# Minibinder mutations against a response regulatory domain

The target was a bacterial response regulatory domain-containing protein.

Target sequence: MTTALIVEDSLTDRNLLTSYLQKAGMTVKTAQSCEEALNIIQQMSLDVVFLDVVLPGQSGFEFCRDLKTNEDTRAIPIIICSTKDTEADKLWGSMLGADAYLTKPVDQQLLTQTVEQLIP

Starting binder sequence: SRMREFRIQVLQKFFPGEDNEHAARDGTDEELERWVKHVARALRADGRGDEFDRAAREVERRVL

Folding the sequences together gives this model.
């Protein structure tokens, strides 16, 4: 069974992503901040993290880099999912270690394709 | 060091904003070098190498 974590402080966006991922057959956990996300990551095995970079507190870009530089978490695929949609934002995400970048509003077909590419 | 600050400011030219600045400043010297090289390579591949060169020269004058 594939388990996803959504890190997103918007209830509407969390609910939308949750619906898409559940329809794709995944178990979904949610967090509203990087701190809550880290607690969940430390408590269970995750197959993928969906991460908004616009969060209260710590930047999602910083969090992505932190996860990818830590031996215990670097193997977890990270998909950034954000309203920040410039080619520069996408490049920066890739340079900080993100495995994919989805812009909001999230396209369900693209999300499914992206997950299938990262989680065989 | 002045080279570290040079690299951070070049990244700020292309990835502006407080959150991006924090992420860049948290990078190691090796990461900063790699990130600047990636930006240069990406812009050159897009036919925008002159844009990188101008930004780098502007930062160089301020920092180095």
């Amino acid at each position: 069974m594939t388990t996803a974590l959504i890190v997103e402080d918007s209830l509407t966006d969390r609910n939308l992503l949750t619906s898409y991922l559940q329809k794709a057959g995944m178990t979904v956990k949610t967090a509203q901040s990087c701190e809550e996300a880290l607690n969940i990551i430390q408590q269970m095995s995750l197959d993928v993290v969906f991460l908004d970079v616009v969060l209260p507190g710590q930047s999602g870009f910083e969090f992505c880099r932190d996860l990818k530089t830590n031996e215990d978490t670097r193997a977890i695929p990270i998909i950034i999912c954000s309203t920040k949609d410039t080619e520069a934002d996408k490049l920066w995400g890739s340079m900080l270690g993100a495995d994919a970048y989805l812009t909001k509003p999230v396209d369900q077909q693209l999300l499914t394709q992206t997950v299938e590419q990262l989680i065989p | 060091s002045r080279m570290r600050e040079f690299r951070i400011q070049v990244l700020q030219k292309f990835f502006p904003g407080e959150d991006n600045e924090h992420a860049a400043r948290d990078g190691t010297d090796e990461e900063l070098e790699r990130w600047v090289k990636h930006v240069a390579r990406a812009l050159r591949a897009d036919g925008r190498g002159d844009e990188f060169d101008r930004a780098a020269r502007e930062v160089e004058r301020r920092v180095l």

All structures and outcomes here were predicted by a model rather than measured, and real binding may differ.

## Round 1: Val39→Leu

For the starting binder, Val39→Leu was predicted to help binding greatly. This position in binder helix 3 rested against the target's Met95 both before and after the mutation. Leucine is one carbon longer than valine and generally more at home in a helix, so it may have fitted the methionine more snugly or steadied the helix. This variant became the reference, the design on which further mutations were made and judged.

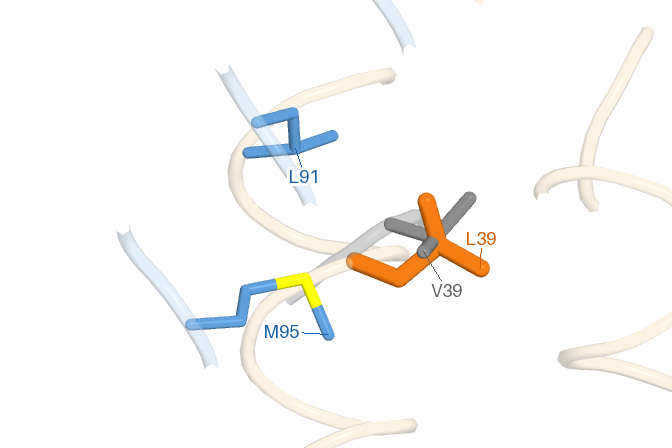
Val39→Leu, with the old side chain in gray, the new one in orange, and target residues Leu91 and Met95 in blue. Throughout, dashed lines are the polar contacts of just the one model drawn; a bond that most other predictions lack is treated as absent in the text.

## Round 2: His22→Asn

With His22→Asn, the modelled complex seemed more loosely bound than the reference. The histidine, in binder helix 2, only grazed the target's Glu62, and asparagine did the same, so the contacts did not explain the decline. His22 was kept.

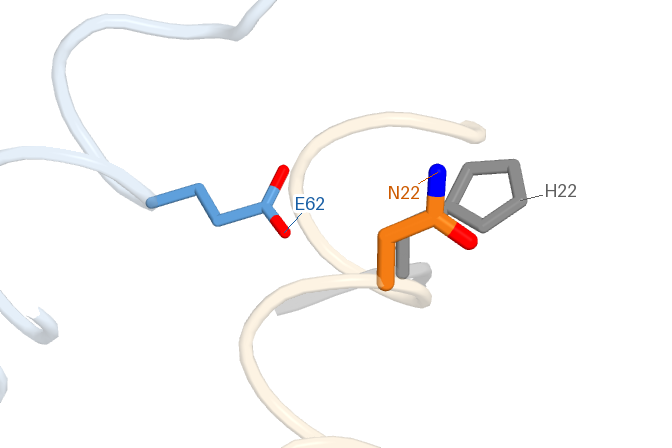
His22→Asn beside target residue Glu62.

## Round 3: Asn20→Gln

As a result of Asn20→Gln, much predicted affinity toward the target was lost. Asn20, in binder helix 2, had both lain against the target's Trp92 and hydrogen-bonded to it. Glutamine still touched the tryptophan but bonded to the target's Asp89 instead. Its extra methylene probably carried the amide past the more useful partner. The mutation was dropped.

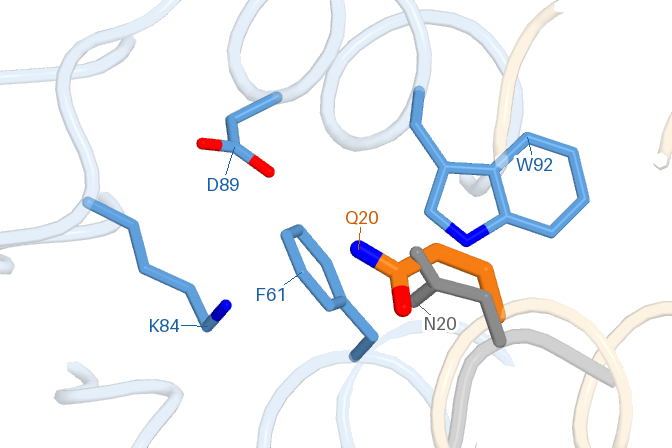
Asn20→Gln with target residues Phe61, Lys84, Asp89 and Trp92.

## Round 4: Glu31→Leu

For Glu31→Leu, the predicted outcome was a large loss of affinity. In the reference, Glu31 of binder helix 3 formed a salt bridge with the target's Arg65. The leucine variant could not be placed reliably on the target, leaving its contacts unknown. A nonpolar side chain cannot pair with arginine's charge, which was a plausible cause. Glu31 stayed.

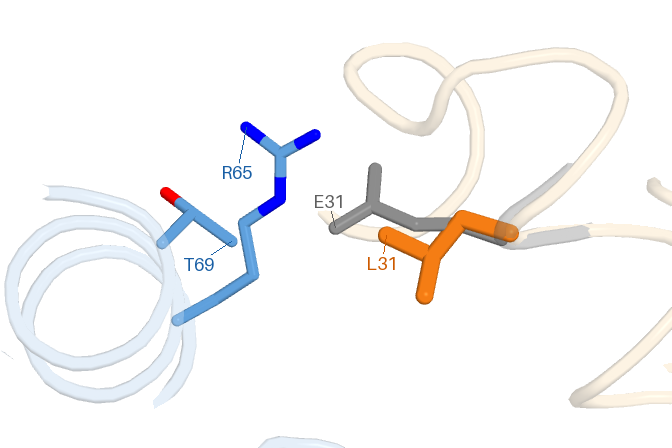
Glu31→Leu, with the variant overlaid on the reference pose, near target residues Arg65 and Thr69.

## Round 5: Asn20→Ile

For this binder, Asn20→Ile was expected to hinder binding severely. The prediction gave no trustworthy arrangement of the complex, but isoleucine has no polar side-chain group to replace asparagine's hydrogen bond to the target's Trp92. Together with round 3, this suggested that the position needed a polar group at just the reach of asparagine. The reference was unchanged.

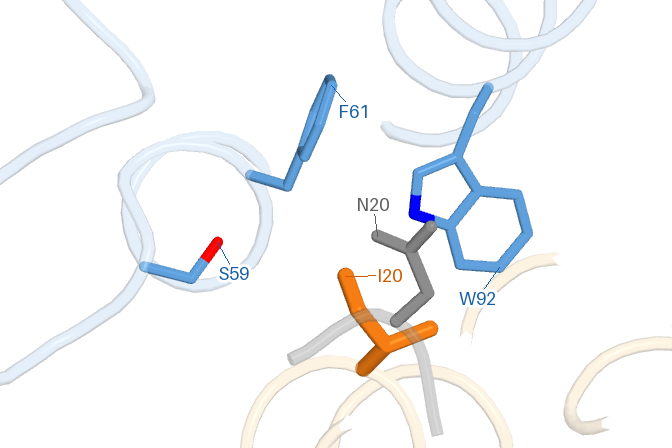
Asn20→Ile with target residues Ser59, Phe61 and Trp92.

## Round 6: His22→Tyr

With His22→Tyr, the complex seemed far more loosely bound in the prediction. Like histidine and asparagine, tyrosine made only glancing contact with the target's Glu62. Both a smaller amide and a larger ring had now fared worse than histidine, for reasons the contacts left unclear. Tyrosine was not carried forward.

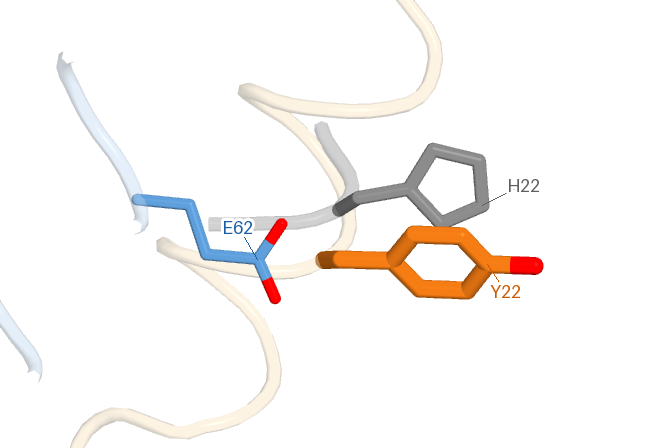
His22→Tyr next to target residue Glu62.

## Round 7: Phe15→Met

As a result of Phe15→Met, computed affinity fell sharply. From a binder loop, Phe15 had nestled against the target's Ala88, Leu91, Trp92 and Met95, a hydrophobic helical patch. Methionine kept these contacts except for Leu91, and its flexible chain probably covered the patch less well than a broad ring.

Elsewhere, the binder's Ala42 also left Leu91, and its Asp26 lost a salt bridge to the target's Arg65 while moving away from the like-charged Asp66. Binder Ala23 gained contact with target Trp92, and binder His38 touched and hydrogen-bonded to target Ser94, apparently without making up the difference. Phe15 was retained.

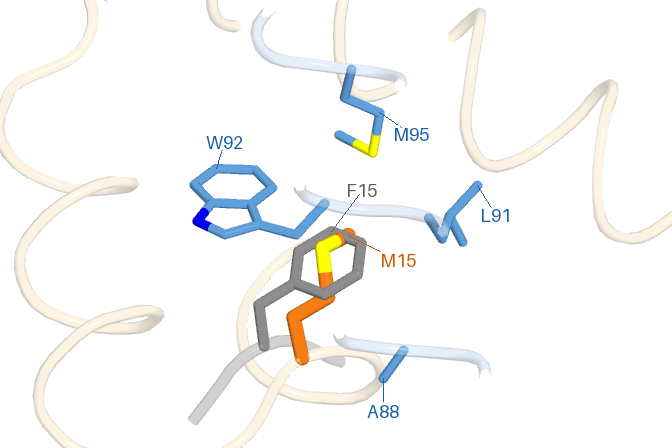
Phe15→Met with target residues Ala88, Leu91, Trp92 and Met95.

## Round 8: His38→Lys

The predicted outcome of His38→Lys was a loss of affinity. His38, in binder helix 3, had leaned on the target's Met95, whereas lysine merely brushed Met95 and Leu91. A compact ring likely suited this nonpolar surface better than a long, mobile chain ending in a charge. The reference kept its histidine.

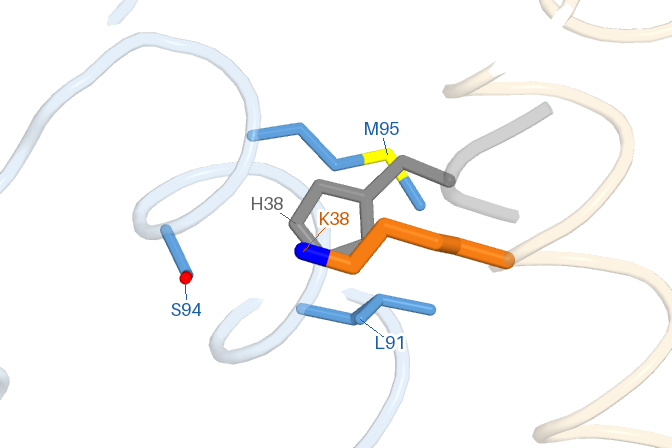
His38→Lys with target residues Leu91, Ser94 and Met95.

## Round 9: Gly27→Glu

In this binder, Gly27→Glu was predicted to hinder binding strongly. Gly27 sat in the loop between binder helices 2 and 3, in marginal contact with the target's Arg65. Although an acid near arginine might look attractive, the variant had no dependable binding geometry. The loop may have needed glycine's small size or backbone freedom, though the contacts could not establish this. Glycine remained.

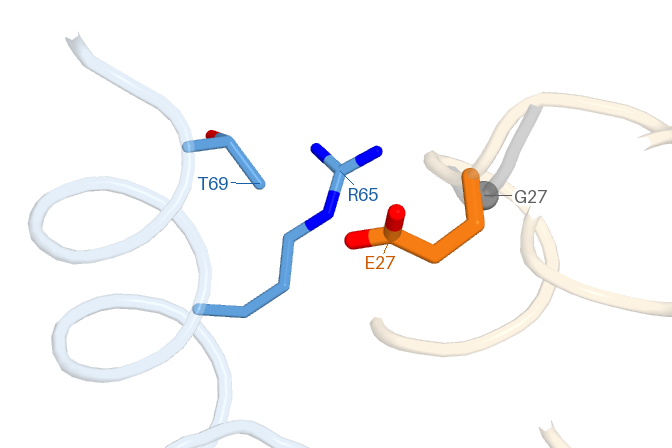
Gly27→Glu, with the variant superimposed on the reference pose, near target residues Arg65 and Thr69.

## Round 10: Ala42→Met

With Ala42→Met, the computed complex seemed much more loosely bound. Ala42, in binder helix 3, had set its methyl group against the target's Leu91. Where the methionine variant would sit was uncertain, so no new contacts could be read. One possible explanation was that the surfaces already met closely here and left no room for a long side chain. The mutation was discarded.

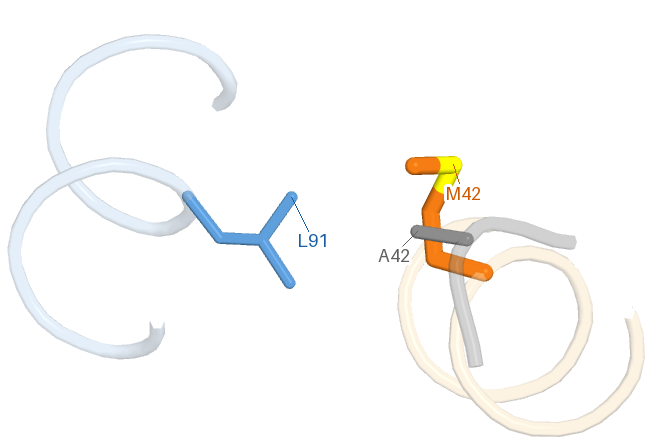
Ala42→Met beside target residue Leu91.

## Round 11: Leu39→Phe

As a result of Leu39→Phe, a great deal of modelled affinity was lost. Phenylalanine kept the contact with the target's Met95 and also reached Leu91. However, the binder's Phe15 lost its hold on both of those residues, and its Ala42 came away from Leu91. Binder Leu11 and Ala23 newly touched target Trp92 and Leu96, respectively. The ring seemed to crowd its neighbours off the patch, suggesting that leucine struck a balance between too little bulk and too much. Leu39 stayed.

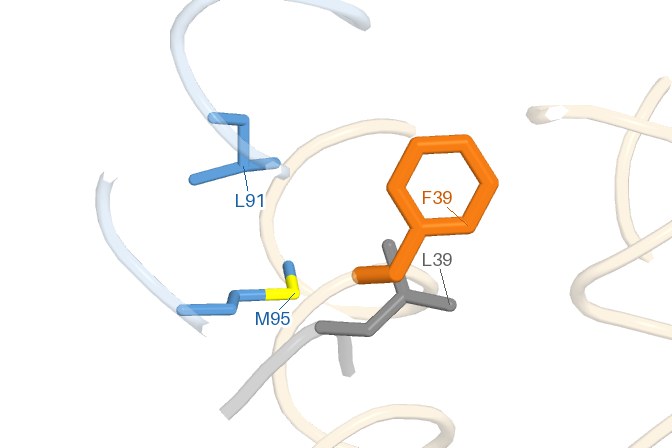
Leu39→Phe with target residues Leu91 and Met95.

## Round 12: Glu31→Gln

For Glu31→Gln, the prediction was a loss of affinity. The salt bridge to the target's Arg65 gave way to a hydrogen bond with its Thr69. The binder's Asp26 also lost its backbone hydrogen bond to Arg65, while binder Ala24 gained contact with target Trp92. The setback was smaller than with leucine, consistent with a neutral polar group only partly replacing the negative charge. Glutamate was kept.

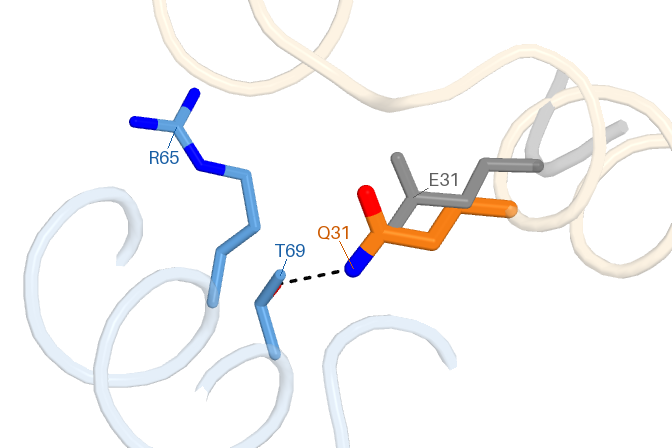
Glu31→Gln with target residues Arg65 and Thr69.

## Round 13: Asp26→Arg

For this binder, Asp26→Arg was expected to help binding substantially. Asp26, in binder helix 2, had formed a salt bridge with the target's Arg65 but lay close to its negatively charged Asp66. Arginine formed salt bridges with the target's Glu62 and Asp66, lay along Glu62, and preserved the backbone hydrogen bond to Arg65. Pairing with the acids presumably outweighed the new repulsion from Arg65. The variant, carrying Arg26 and Leu39, became the reference.

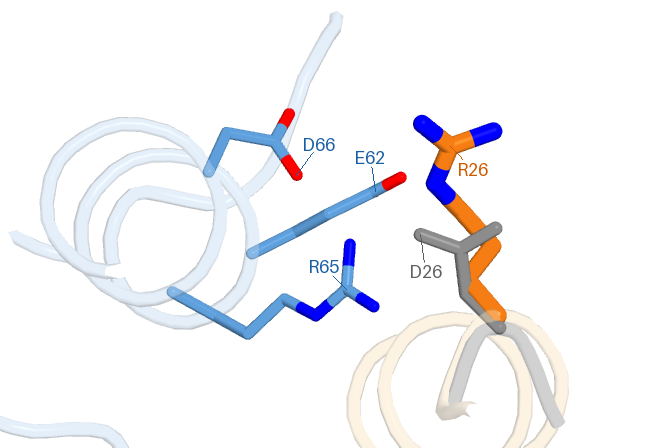
Asp26→Arg with target residues Glu62, Arg65 and Asp66.

## Round 14: Trp35→Tyr

With Trp35→Tyr, the predicted complex seemed far less tightly bound. Trp35, in binder helix 3, had spanned the target's Arg65, Trp92, Met95 and Leu96 and hydrogen-bonded to the backbone of Met95. The tyrosine variant yielded no reliable placement. Its smaller ring and differently positioned donor probably could not supply both the coverage and the hydrogen bond. Trp35 was retained.

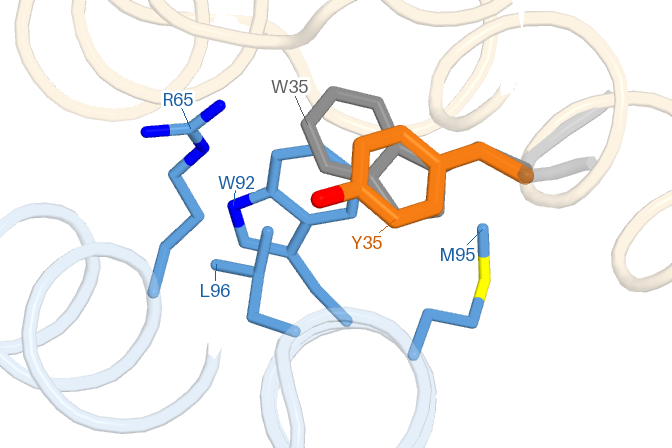
Trp35→Tyr with target residues Arg65, Trp92, Met95 and Leu96.

## Round 15: Phe15→Val

As a result of Phe15→Val, expected affinity toward the target dropped steeply. Valine still touched the target's Leu91, Trp92 and Met95 but no longer reached Ala88. In binder helix 2, Asp19 parted from target Ser59, His22 lost the hydrogen bond it made to target Glu62 in the current reference, and Ala23 traded Glu62 for Trp92. Binder His38 again touched and hydrogen-bonded to target Ser94. As with methionine, incomplete coverage of the patch seemed to unsettle the wider interface. The mutation was set aside.

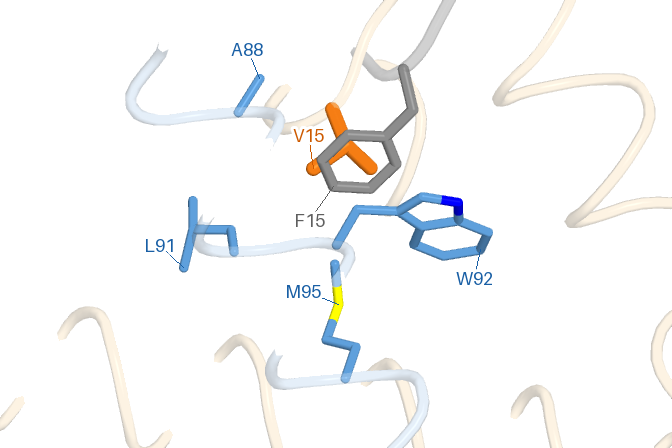
Phe15→Val with target residues Ala88, Leu91, Trp92 and Met95.

## Round 16: Ala23→Ile

The predicted outcome of Ala23→Ile was a gain of affinity. In the reference, this alanine in binder helix 2 touched only the target's Glu62. Isoleucine kept that contact and extended to the target's Phe61, Trp92 and Leu96, probably filling a hydrophobic space that alanine had left open. The binder's Arg26 gave up its packing against Glu62 and its backbone hydrogen bond to Arg65, but its salt bridges survived. The mutation was kept.

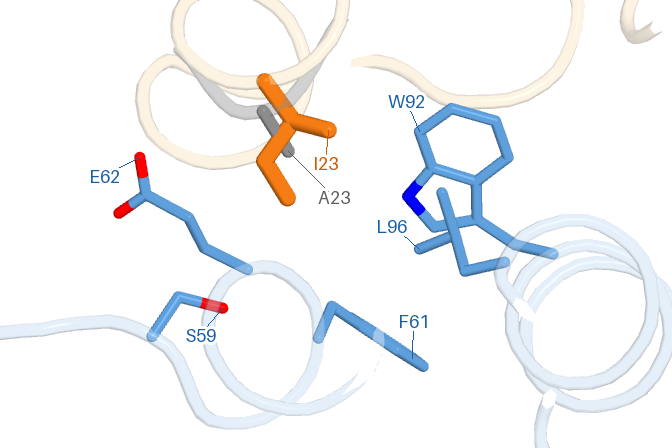
Ala23→Ile with target residues Ser59, Phe61, Glu62, Trp92 and Leu96.

## The best design and what the predictions favored

The best design combined Ala23→Ile, Asp26→Arg and Val39→Leu. It ranked far above the starting binder in predicted binding, and its interface was modelled with confidence.

Final binder sequence: SRMREFRIQVLQKFFPGEDNEHIARRGTDEELERWVKHLARALRADGRGDEFDRAAREVERRVL

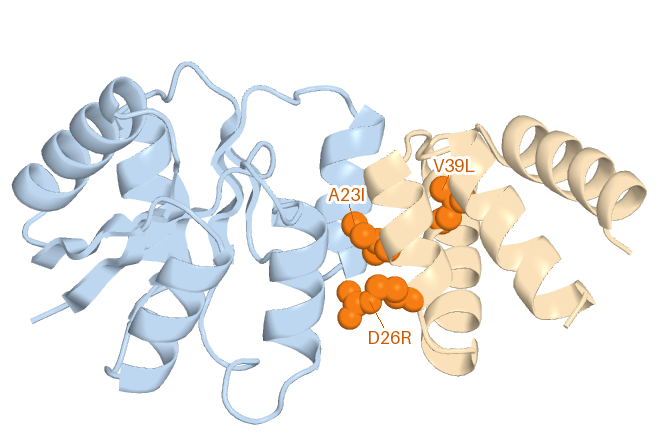
The whole final complex, with the target in pale blue, the binder in pale orange, and the side chains that differ from the start as orange spheres.

The predictions favored close coverage of the target's hydrophobic surface around Leu91, Trp92, Met95 and Leu96. On the binder, that meant large aromatics at Phe15 and Trp35, medium aliphatic side chains at Ile23 and Leu39, a compact ring at His38 and a small residue at Ala42. Around this core, they favored a short amide at binder position 20 to hydrogen-bond with target Trp92, an acid at 31 facing target Arg65, and arginine at 26 facing target Glu62 and Asp66.

The changes to avoid, on these predictions, were shrinking the binder's Phe15 or Trp35, putting an aromatic ring at 39 or a long side chain at 38 or 42, lengthening Asn20 or making it nonpolar, and removing the charge of Glu31. The binder's His22 and Gly27 were also preferred over the replacements tried, even though their contact with the target was faint when they were tested.